# Side-chain replacements in a minibinder for the ferric uptake regulation protein

Our target was the bacterial ferric uptake regulation protein, a regulator of iron-responsive genes. The site was mostly helical, with some strand and loop, and mixed many lysines and arginines with hydrophobic residues and a few glutamates.

The target sequence: MSETFIPKFYGYLKERGLKWTPERKKVFEEAFNIQGHFEAEDLAYRLRKKGSRVSKATVYRTLPILVKAGLIKEAIHGEKRLCYECVREGERHDHLICLKCGEIVEFKKSSLRKIEEEICRENQFEPQKVLIEIFGYCKKCQ

The starting minibinder, 65 residues long: GRLYRAAGRRVDAFMVPLLQAAYRLAFRDDDDNDPALLELFDRLDRQDRAFERVLDRIRELEARQ

In silico complex, binder last:
Amino acid sequence: MSETFIPKFYGYLKERGLKWTPERKKVFEEAFNIQGHFEAEDLAYRLRKKGSRVSKATVYRTLPILVKAGLIKEAIHGEKRLCYECVREGERHDHLICLKCGEIVEFKKSSLRKIEEEICRENQFEPQKVLIEIFGYCKKCQ
Amino acid sequence: GRLYRAAGRRVDAFMVPLLQAAYRLAFRDDDDNDPALLELFDRLDRQDRAFERVLDRIRELEARQ
Repeated sequence: MSETFIPKFYGYLKERGLKWTPERKKVFEEAFNIQGHFEAEDLAYRLRKKGSRVSKATVYRTLPILVKAGLIKEAIHGEKRLCYECVREGERHDHLICLKCGEIVEFKKSSLRKIEEEICRENQFEPQKVLIEIFGYCKKCQ
Repeated sequence: GRLYRAAGRRVDAFMVPLLQAAYRLAFRDDDDNDPALLELFDRLDRQDRAFERVLDRIRELEARQ
């Protein structure tokens, strides 16, 4: 939940000489309530619907800070729209990526985890992060 | 209503590209406290809030219909 990442965000702001504000906190918390990908406009809409006074400008100002802090990452989805996804500890985001249109399809396959563990064990390797990306062409771009 | 939604779409068409440009500038800048970027976002914030007040007034007047 967003509460487990609040110290990381606060620490980043402090290191960069940026102020911890109620508005930045609200943007961060709402972003971490969204599962999967989201656009800046979706985040702004959700905040407005909840009665927040956080402006679109504040959302757009806060998003690069969250990306630079490693709390969210940028992605391109479907029609080449800029989307975001939260970086959650322990979560893995494997992707199929279309080389022509940039469409991204998230997948999870537990059998891959076993293979990765075996490879690491055989090489006395301690993994910290695993990411699988498969590049190719989606149905529409074949 | 209808007028409120149409006006809101026009405001977004104007503001979103400016906000996206500001985002790209902020992302490339190594100085998170760059005074020019802080001023840019402050100006965009004031403009966005001003549009919100106009849209709220439109919604209020339309609701009297």

The binder met the site with two helices and the loop between them. All structures and all shifts in binding were computational predictions, untested by experiment. Each candidate carried one replacement and was compared with the working design, the best up to that point.

1. We begin in the first helix with p.Gly8Arg, which the calculation strongly favored. Glycine had made no lasting contact, whereas arginine lay against target Arg48, despite the positive charges of that residue and nearby target Lys56. Binder Glu52 lost its salt bridge to Arg48 and binder Asp12 neared the like-charged target Glu41, but binder Leu38 and Asp42 gained a backbone hydrogen bond and a salt bridge, respectively, to target Arg61. The new contacts, and perhaps a steadier helix without glycine, apparently outweighed the costs. This became the working design.

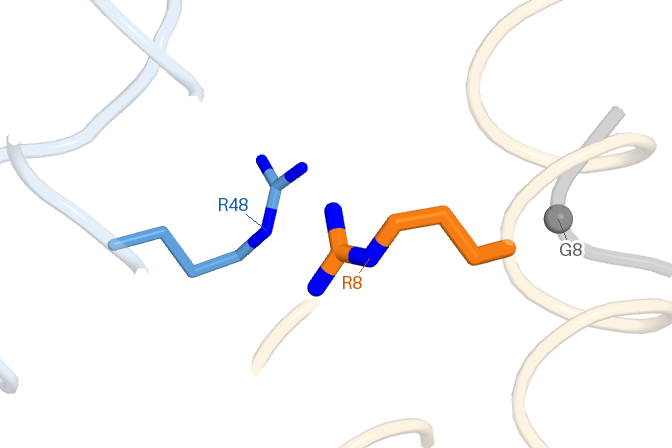
The p.Gly8Arg replacement beside target Arg48, with the old residue gray, the new one orange and the target blue. Each close-up shows one of several predicted models, with close polar atoms joined by dashes; only those that persist from model to model count as bonds in the text.

2. Further along that helix, p.Ala26Val was disfavored. Valine kept the backbone hydrogen bond to target Lys68 and added contact with target Pro64, but binder Leu38 lost its bond to target Arg61. That loss, or the poor fit of a beta-branched residue in a helix, may have been responsible. Alanine stayed.

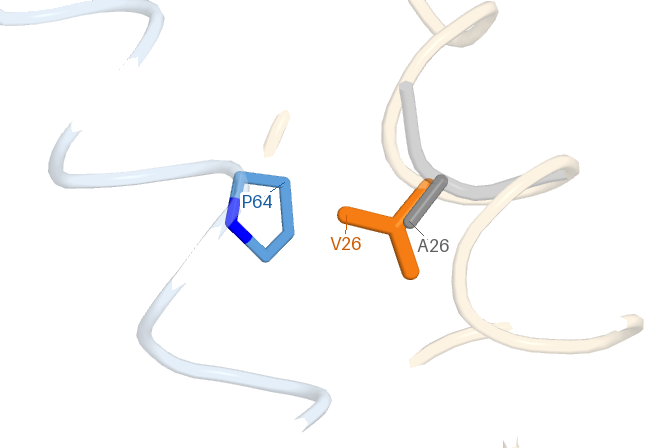
The p.Ala26Val replacement with target Pro64.

3. In the second helix, the calculation strongly disfavored p.Asp48Gln. Aspartate had rested against target Lys56 and hydrogen-bonded to its backbone, a job well suited to a short carboxylate. The glutamine candidate could not be placed reliably on the target, so its contacts offered no explanation.

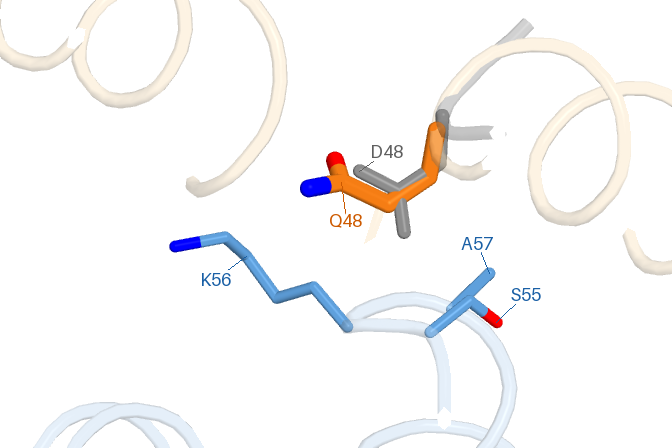
The p.Asp48Gln candidate laid onto the earlier pose, with target Ser55, Lys56 and Ala57.

4. In the same helix, p.Leu38Thr was favored by the calculation. Leucine had made a backbone hydrogen bond with target Arg61, and threonine also hydrogen-bonded to that residue. A small polar side chain plausibly suited this charged neighbor better than a greasy one. Thr38 joined Arg8 in the working design.

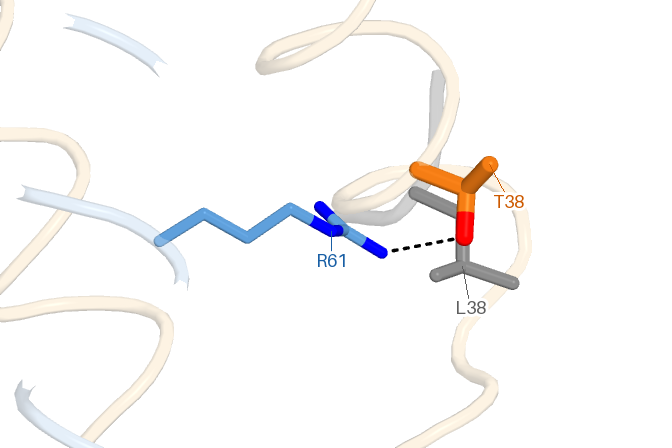
The p.Leu38Thr replacement with target Arg61.

5. The loop replacement p.Asn33Asp was disfavored. Asparagine had hydrogen-bonded to the backbone of target Arg16, while aspartate only grazed target Leu18. The two side chains have nearly the same shape, so the likely difference was the amide's ability to donate a hydrogen bond.

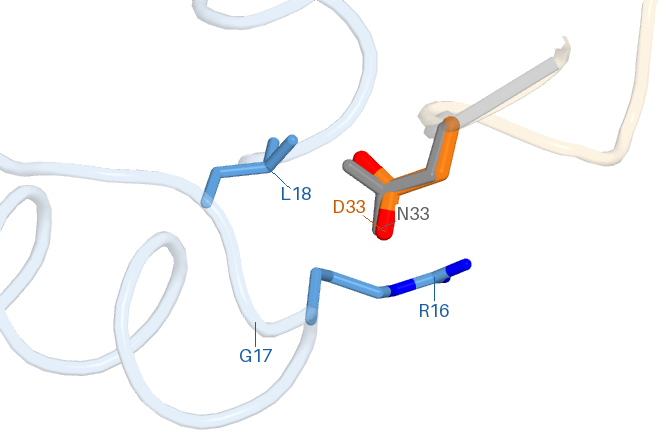
The p.Asn33Asp replacement with target Arg16, Gly17 and Leu18.

6. Back in the first helix, p.Tyr23Trp was heavily disfavored. Tyrosine had nestled among target Leu63, Pro64, Glu74, Leu82 and Tyr84, hydrogen-bonding to Glu74 and Tyr84. Tryptophan kept Pro64, Leu82 and the bond to Tyr84 and reached target Tyr60, but gave up Leu63 and Glu74. Its larger ring probably fitted this patch poorly.

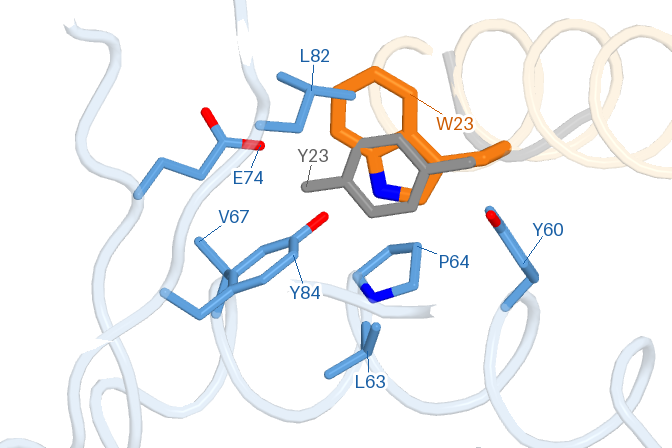
The p.Tyr23Trp replacement among target Tyr60, Leu63, Pro64, Glu74, Leu82 and Tyr84.

7. At the same position, p.Tyr23Val was neither favored nor disfavored. Valine touched only target Tyr60 and Pro64. Elsewhere, binder Ala26 gained contact with Pro64 and binder Asp32 with target Arg61, while binder Gln20 and Phe41 left Tyr60 and binder Arg49 lost a hydrogen bond. These contacts did not readily explain a tie, but extra bulk here seemed costlier than losing tyrosine's interactions. The working design kept tyrosine.

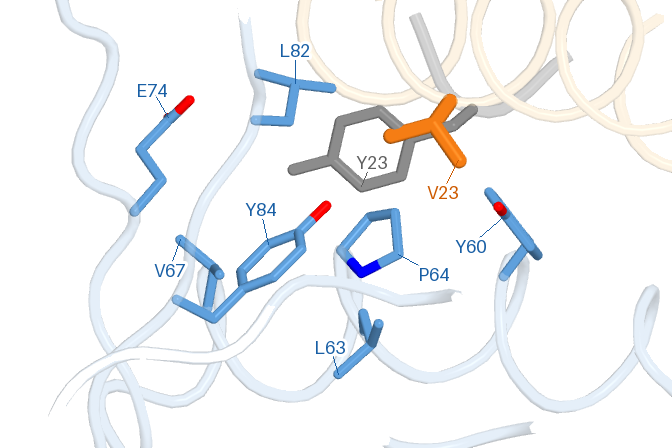
The p.Tyr23Val replacement among target Tyr60, Leu63, Pro64, Glu74, Leu82 and Tyr84.

8. A charge reversal in the second helix, p.Arg49Glu, was strongly disfavored by the calculation. Arginine had hydrogen-bonded to the backbone of target Arg53 and leaned on target Ser55. Glutamate held neither, presumably being too short and unable to donate the bond. It may also have been repelled by the acidic residues along its own helix.

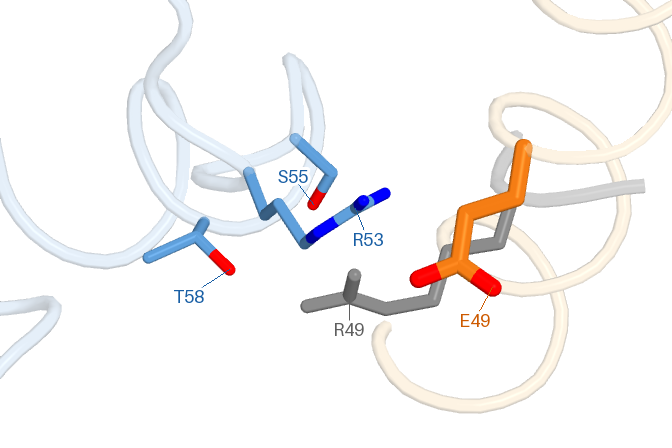
The p.Arg49Glu replacement with target Arg53, Ser55 and Thr58.

9. With p.Gln20Glu, in the first helix, the calculation was essentially indifferent. Both side chains lay against target Tyr60, suggesting that shape mattered more than charge there. Glutamine was retained.

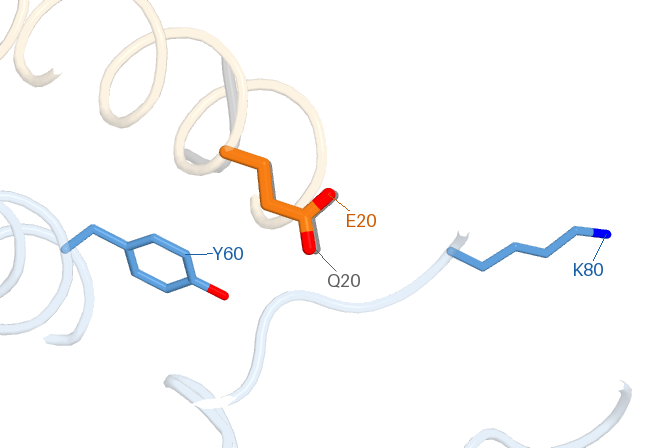
The p.Gln20Glu replacement with target Tyr60 and Lys80.

10. The candidate carrying p.Arg49Tyr was disfavored. Tyrosine found no stable partner in place of target Arg53 and Ser55. Binder Asp32 gained a backbone hydrogen bond with target Arg61, but binder Gln20 came off target Tyr60. A rigid ring apparently could not reproduce arginine's flexible reach.

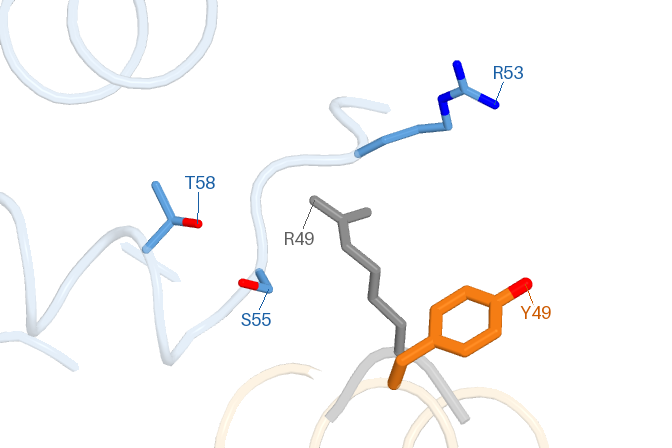
The p.Arg49Tyr replacement with target Arg53, Ser55 and Thr58.

11. Early in the second helix, p.Leu37Glu was disfavored by a wide margin. Neither residue consistently touched the target, so the contacts did not explain this. Leucine may have supported the binder's own fold.

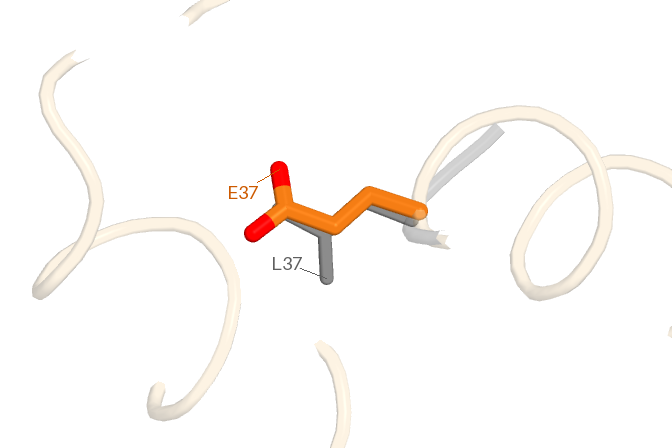
The p.Leu37Glu replacement, with no target residue close enough to draw.

12. The calculation disfavored p.Glu52Ala, further down that helix. In the working design, glutamate only brushed target Arg48, and alanine lost even that. The negative charge may still have eased the crowding of binder Arg8 with target Arg48 and Lys56.

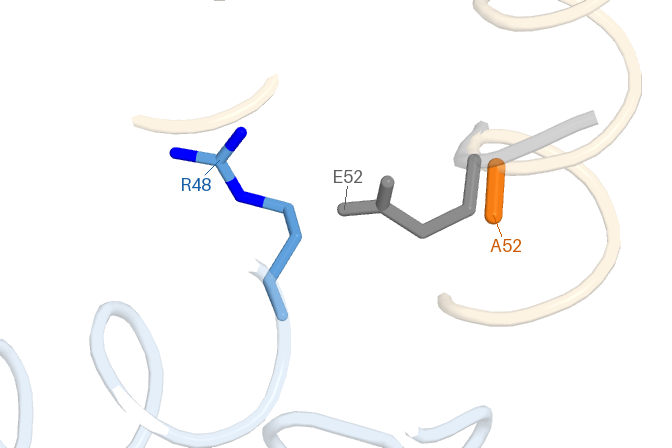
The p.Glu52Ala replacement with target Arg48.

13. Next came p.Arg49Gln, which was disfavored. Although glutamine can donate hydrogen bonds, it kept neither the bond to target Arg53 nor the contact with target Ser55. Together with glutamate and tyrosine, it pointed to a preference for arginine's length, its charge, or both.

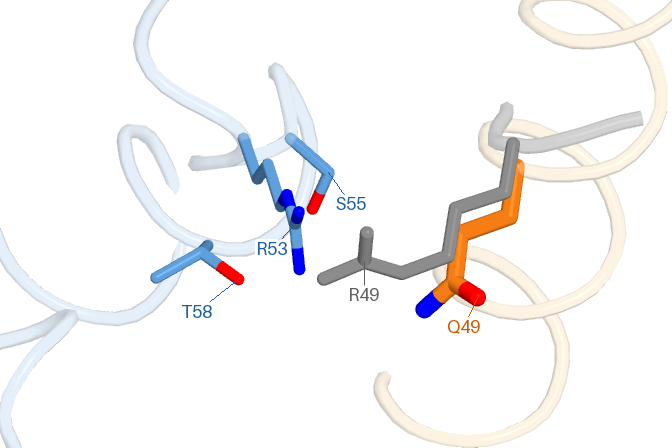
The p.Arg49Gln replacement with target Arg53, Ser55 and Thr58.

14. In the loop, p.Asn33Tyr was strongly disfavored. Tyrosine traded the hydrogen bond to the backbone of target Arg16 for contact with target Leu18. Binder Phe27 reached target Lys68, but binder Asp32 lost its hydrogen bond to target Tyr12. The ring seemed to disturb the loop's polar contacts more than the added packing could repay.

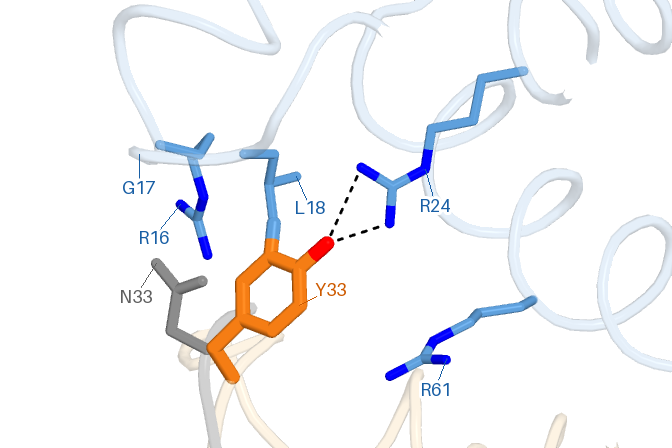
The p.Asn33Tyr replacement with target Arg16, Gly17, Leu18, Arg24 and Arg61.

15. At that position, p.Asn33Glu was also disfavored. Glutamate settled against target Leu18 without bonding to target Arg16. Every replacement of this asparagine had lost that bond, making it the likeliest common cause.

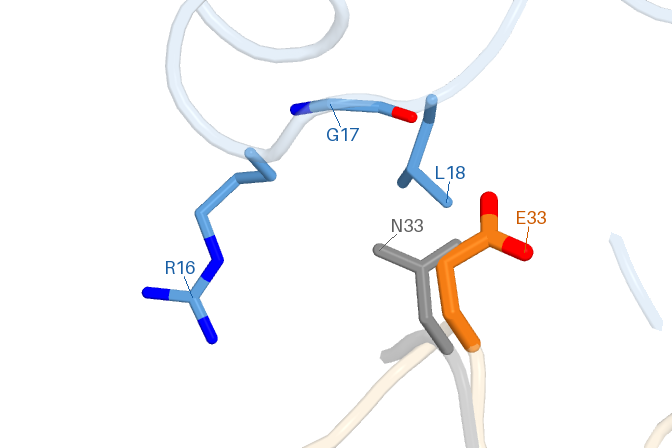
The p.Asn33Glu replacement with target Arg16, Gly17 and Leu18.

16. In the second helix, p.Glu52Tyr was sharply disfavored by the calculation. Where glutamate had skimmed target Arg48, tyrosine pressed against both it and target Lys56, and binder Arg8 lost its packing with Arg48. The ring probably displaced that arginine while, like alanine, removing a useful negative charge.

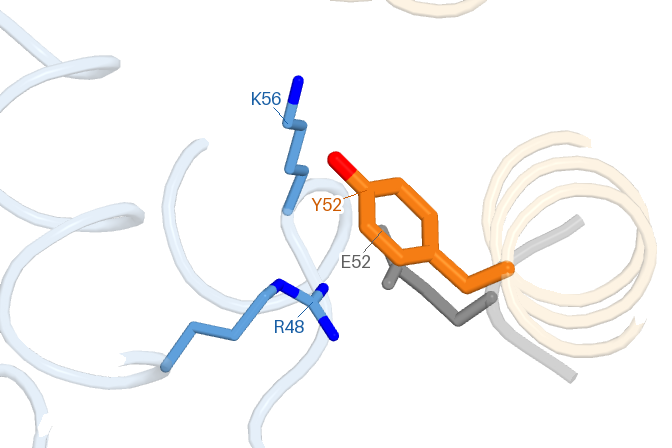
The p.Glu52Tyr replacement with target Arg48 and Lys56.

17. One turn away, p.Asp48Trp was disfavored. Tryptophan covered target Ser55 and Lys56 but lacked aspartate's hydrogen bond to the Lys56 backbone. Among other shifts, binder Arg49 left Ser55 and binder Gln20 left target Tyr60, while binder Asp32 gained a bond to target Arg61. Bulk seemed a poor substitute for a well-placed polar group.

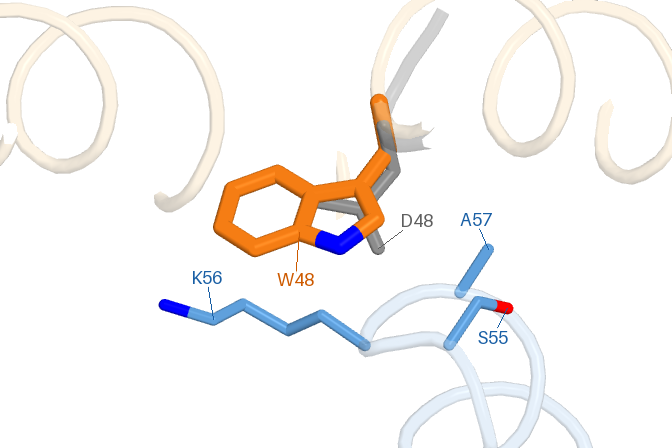
The p.Asp48Trp replacement with target Ser55, Lys56 and Ala57.

18. At the end of the first helix, the calculation disfavored p.Phe27Asp. Phenylalanine had lain across target Pro64, Val67 and Glu74. Aspartate gave up that packing and put a negative charge beside Glu74, and both changes probably hurt.

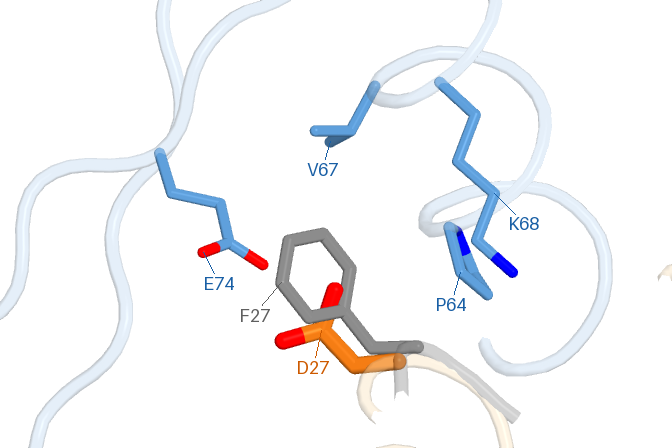
The p.Phe27Asp replacement with target Pro64, Val67, Lys68 and Glu74.

19. At the same position, p.Phe27Arg was favored. Arginine preserved the packing against target Pro64, Val67 and Glu74 and added a salt bridge to Glu74, while binder Ala26 gained contact with Pro64. Its hydrocarbon stem apparently stood in for the ring while its tip supplied the complementary charge. Arg27 entered the working design.

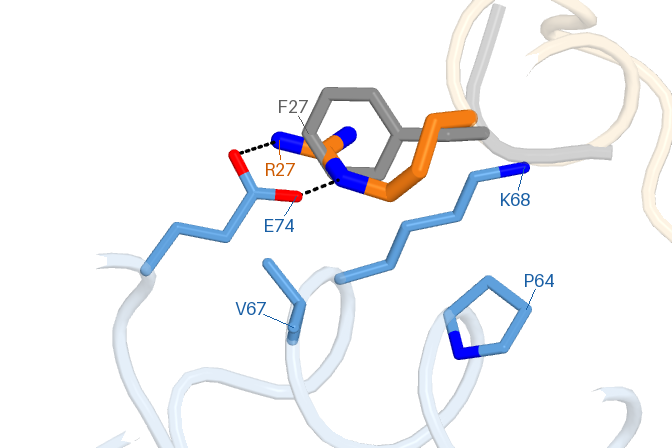
The p.Phe27Arg replacement with target Pro64, Val67, Lys68 and Glu74.

The best design overall combined p.Gly8Arg, p.Phe27Arg and p.Leu38Thr, and the calculation strongly favored it over the start.

Its sequence: GRLYRAARRRVDAFMVPLLQAAYRLARRDDDDNDPALTELFDRLDRQDRAFERVLDRIRELEARQ

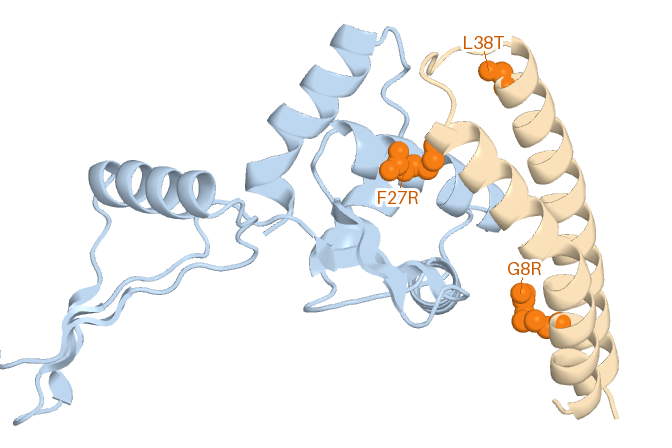
The whole final complex, with the target pale blue, the binder pale orange and the side chains that differ from the start as orange spheres.

So what did this target want from a binder? In the first helix, the predictions favored arginine at position 8, against target Arg48, and at position 27, where it could both pack and pair with target Glu74. Between them, binder Val16, Leu19, Gln20 and Tyr23 supplied packing, with glutamate tolerated at 20 and valine at 23. In the loop, they favored asparagine at 33 for its bond to the target backbone. In the second helix, they favored small, polar Thr38, acidic Asp48 and Glu52, and long, basic Arg49. Binder Asp12, Asp32 and Asp42 formed modelled salt bridges with the site's basic residues, although none was varied.

The predictions argued against large rings at binder positions 33, 48, 49 and 52, tryptophan at 23 and valine at 26. And although the site was rich in positive charge, they disfavored new acids at 27, 33, 37 and 49, suggesting that each side chain had to suit its immediate neighbors more than the charge of the site as a whole.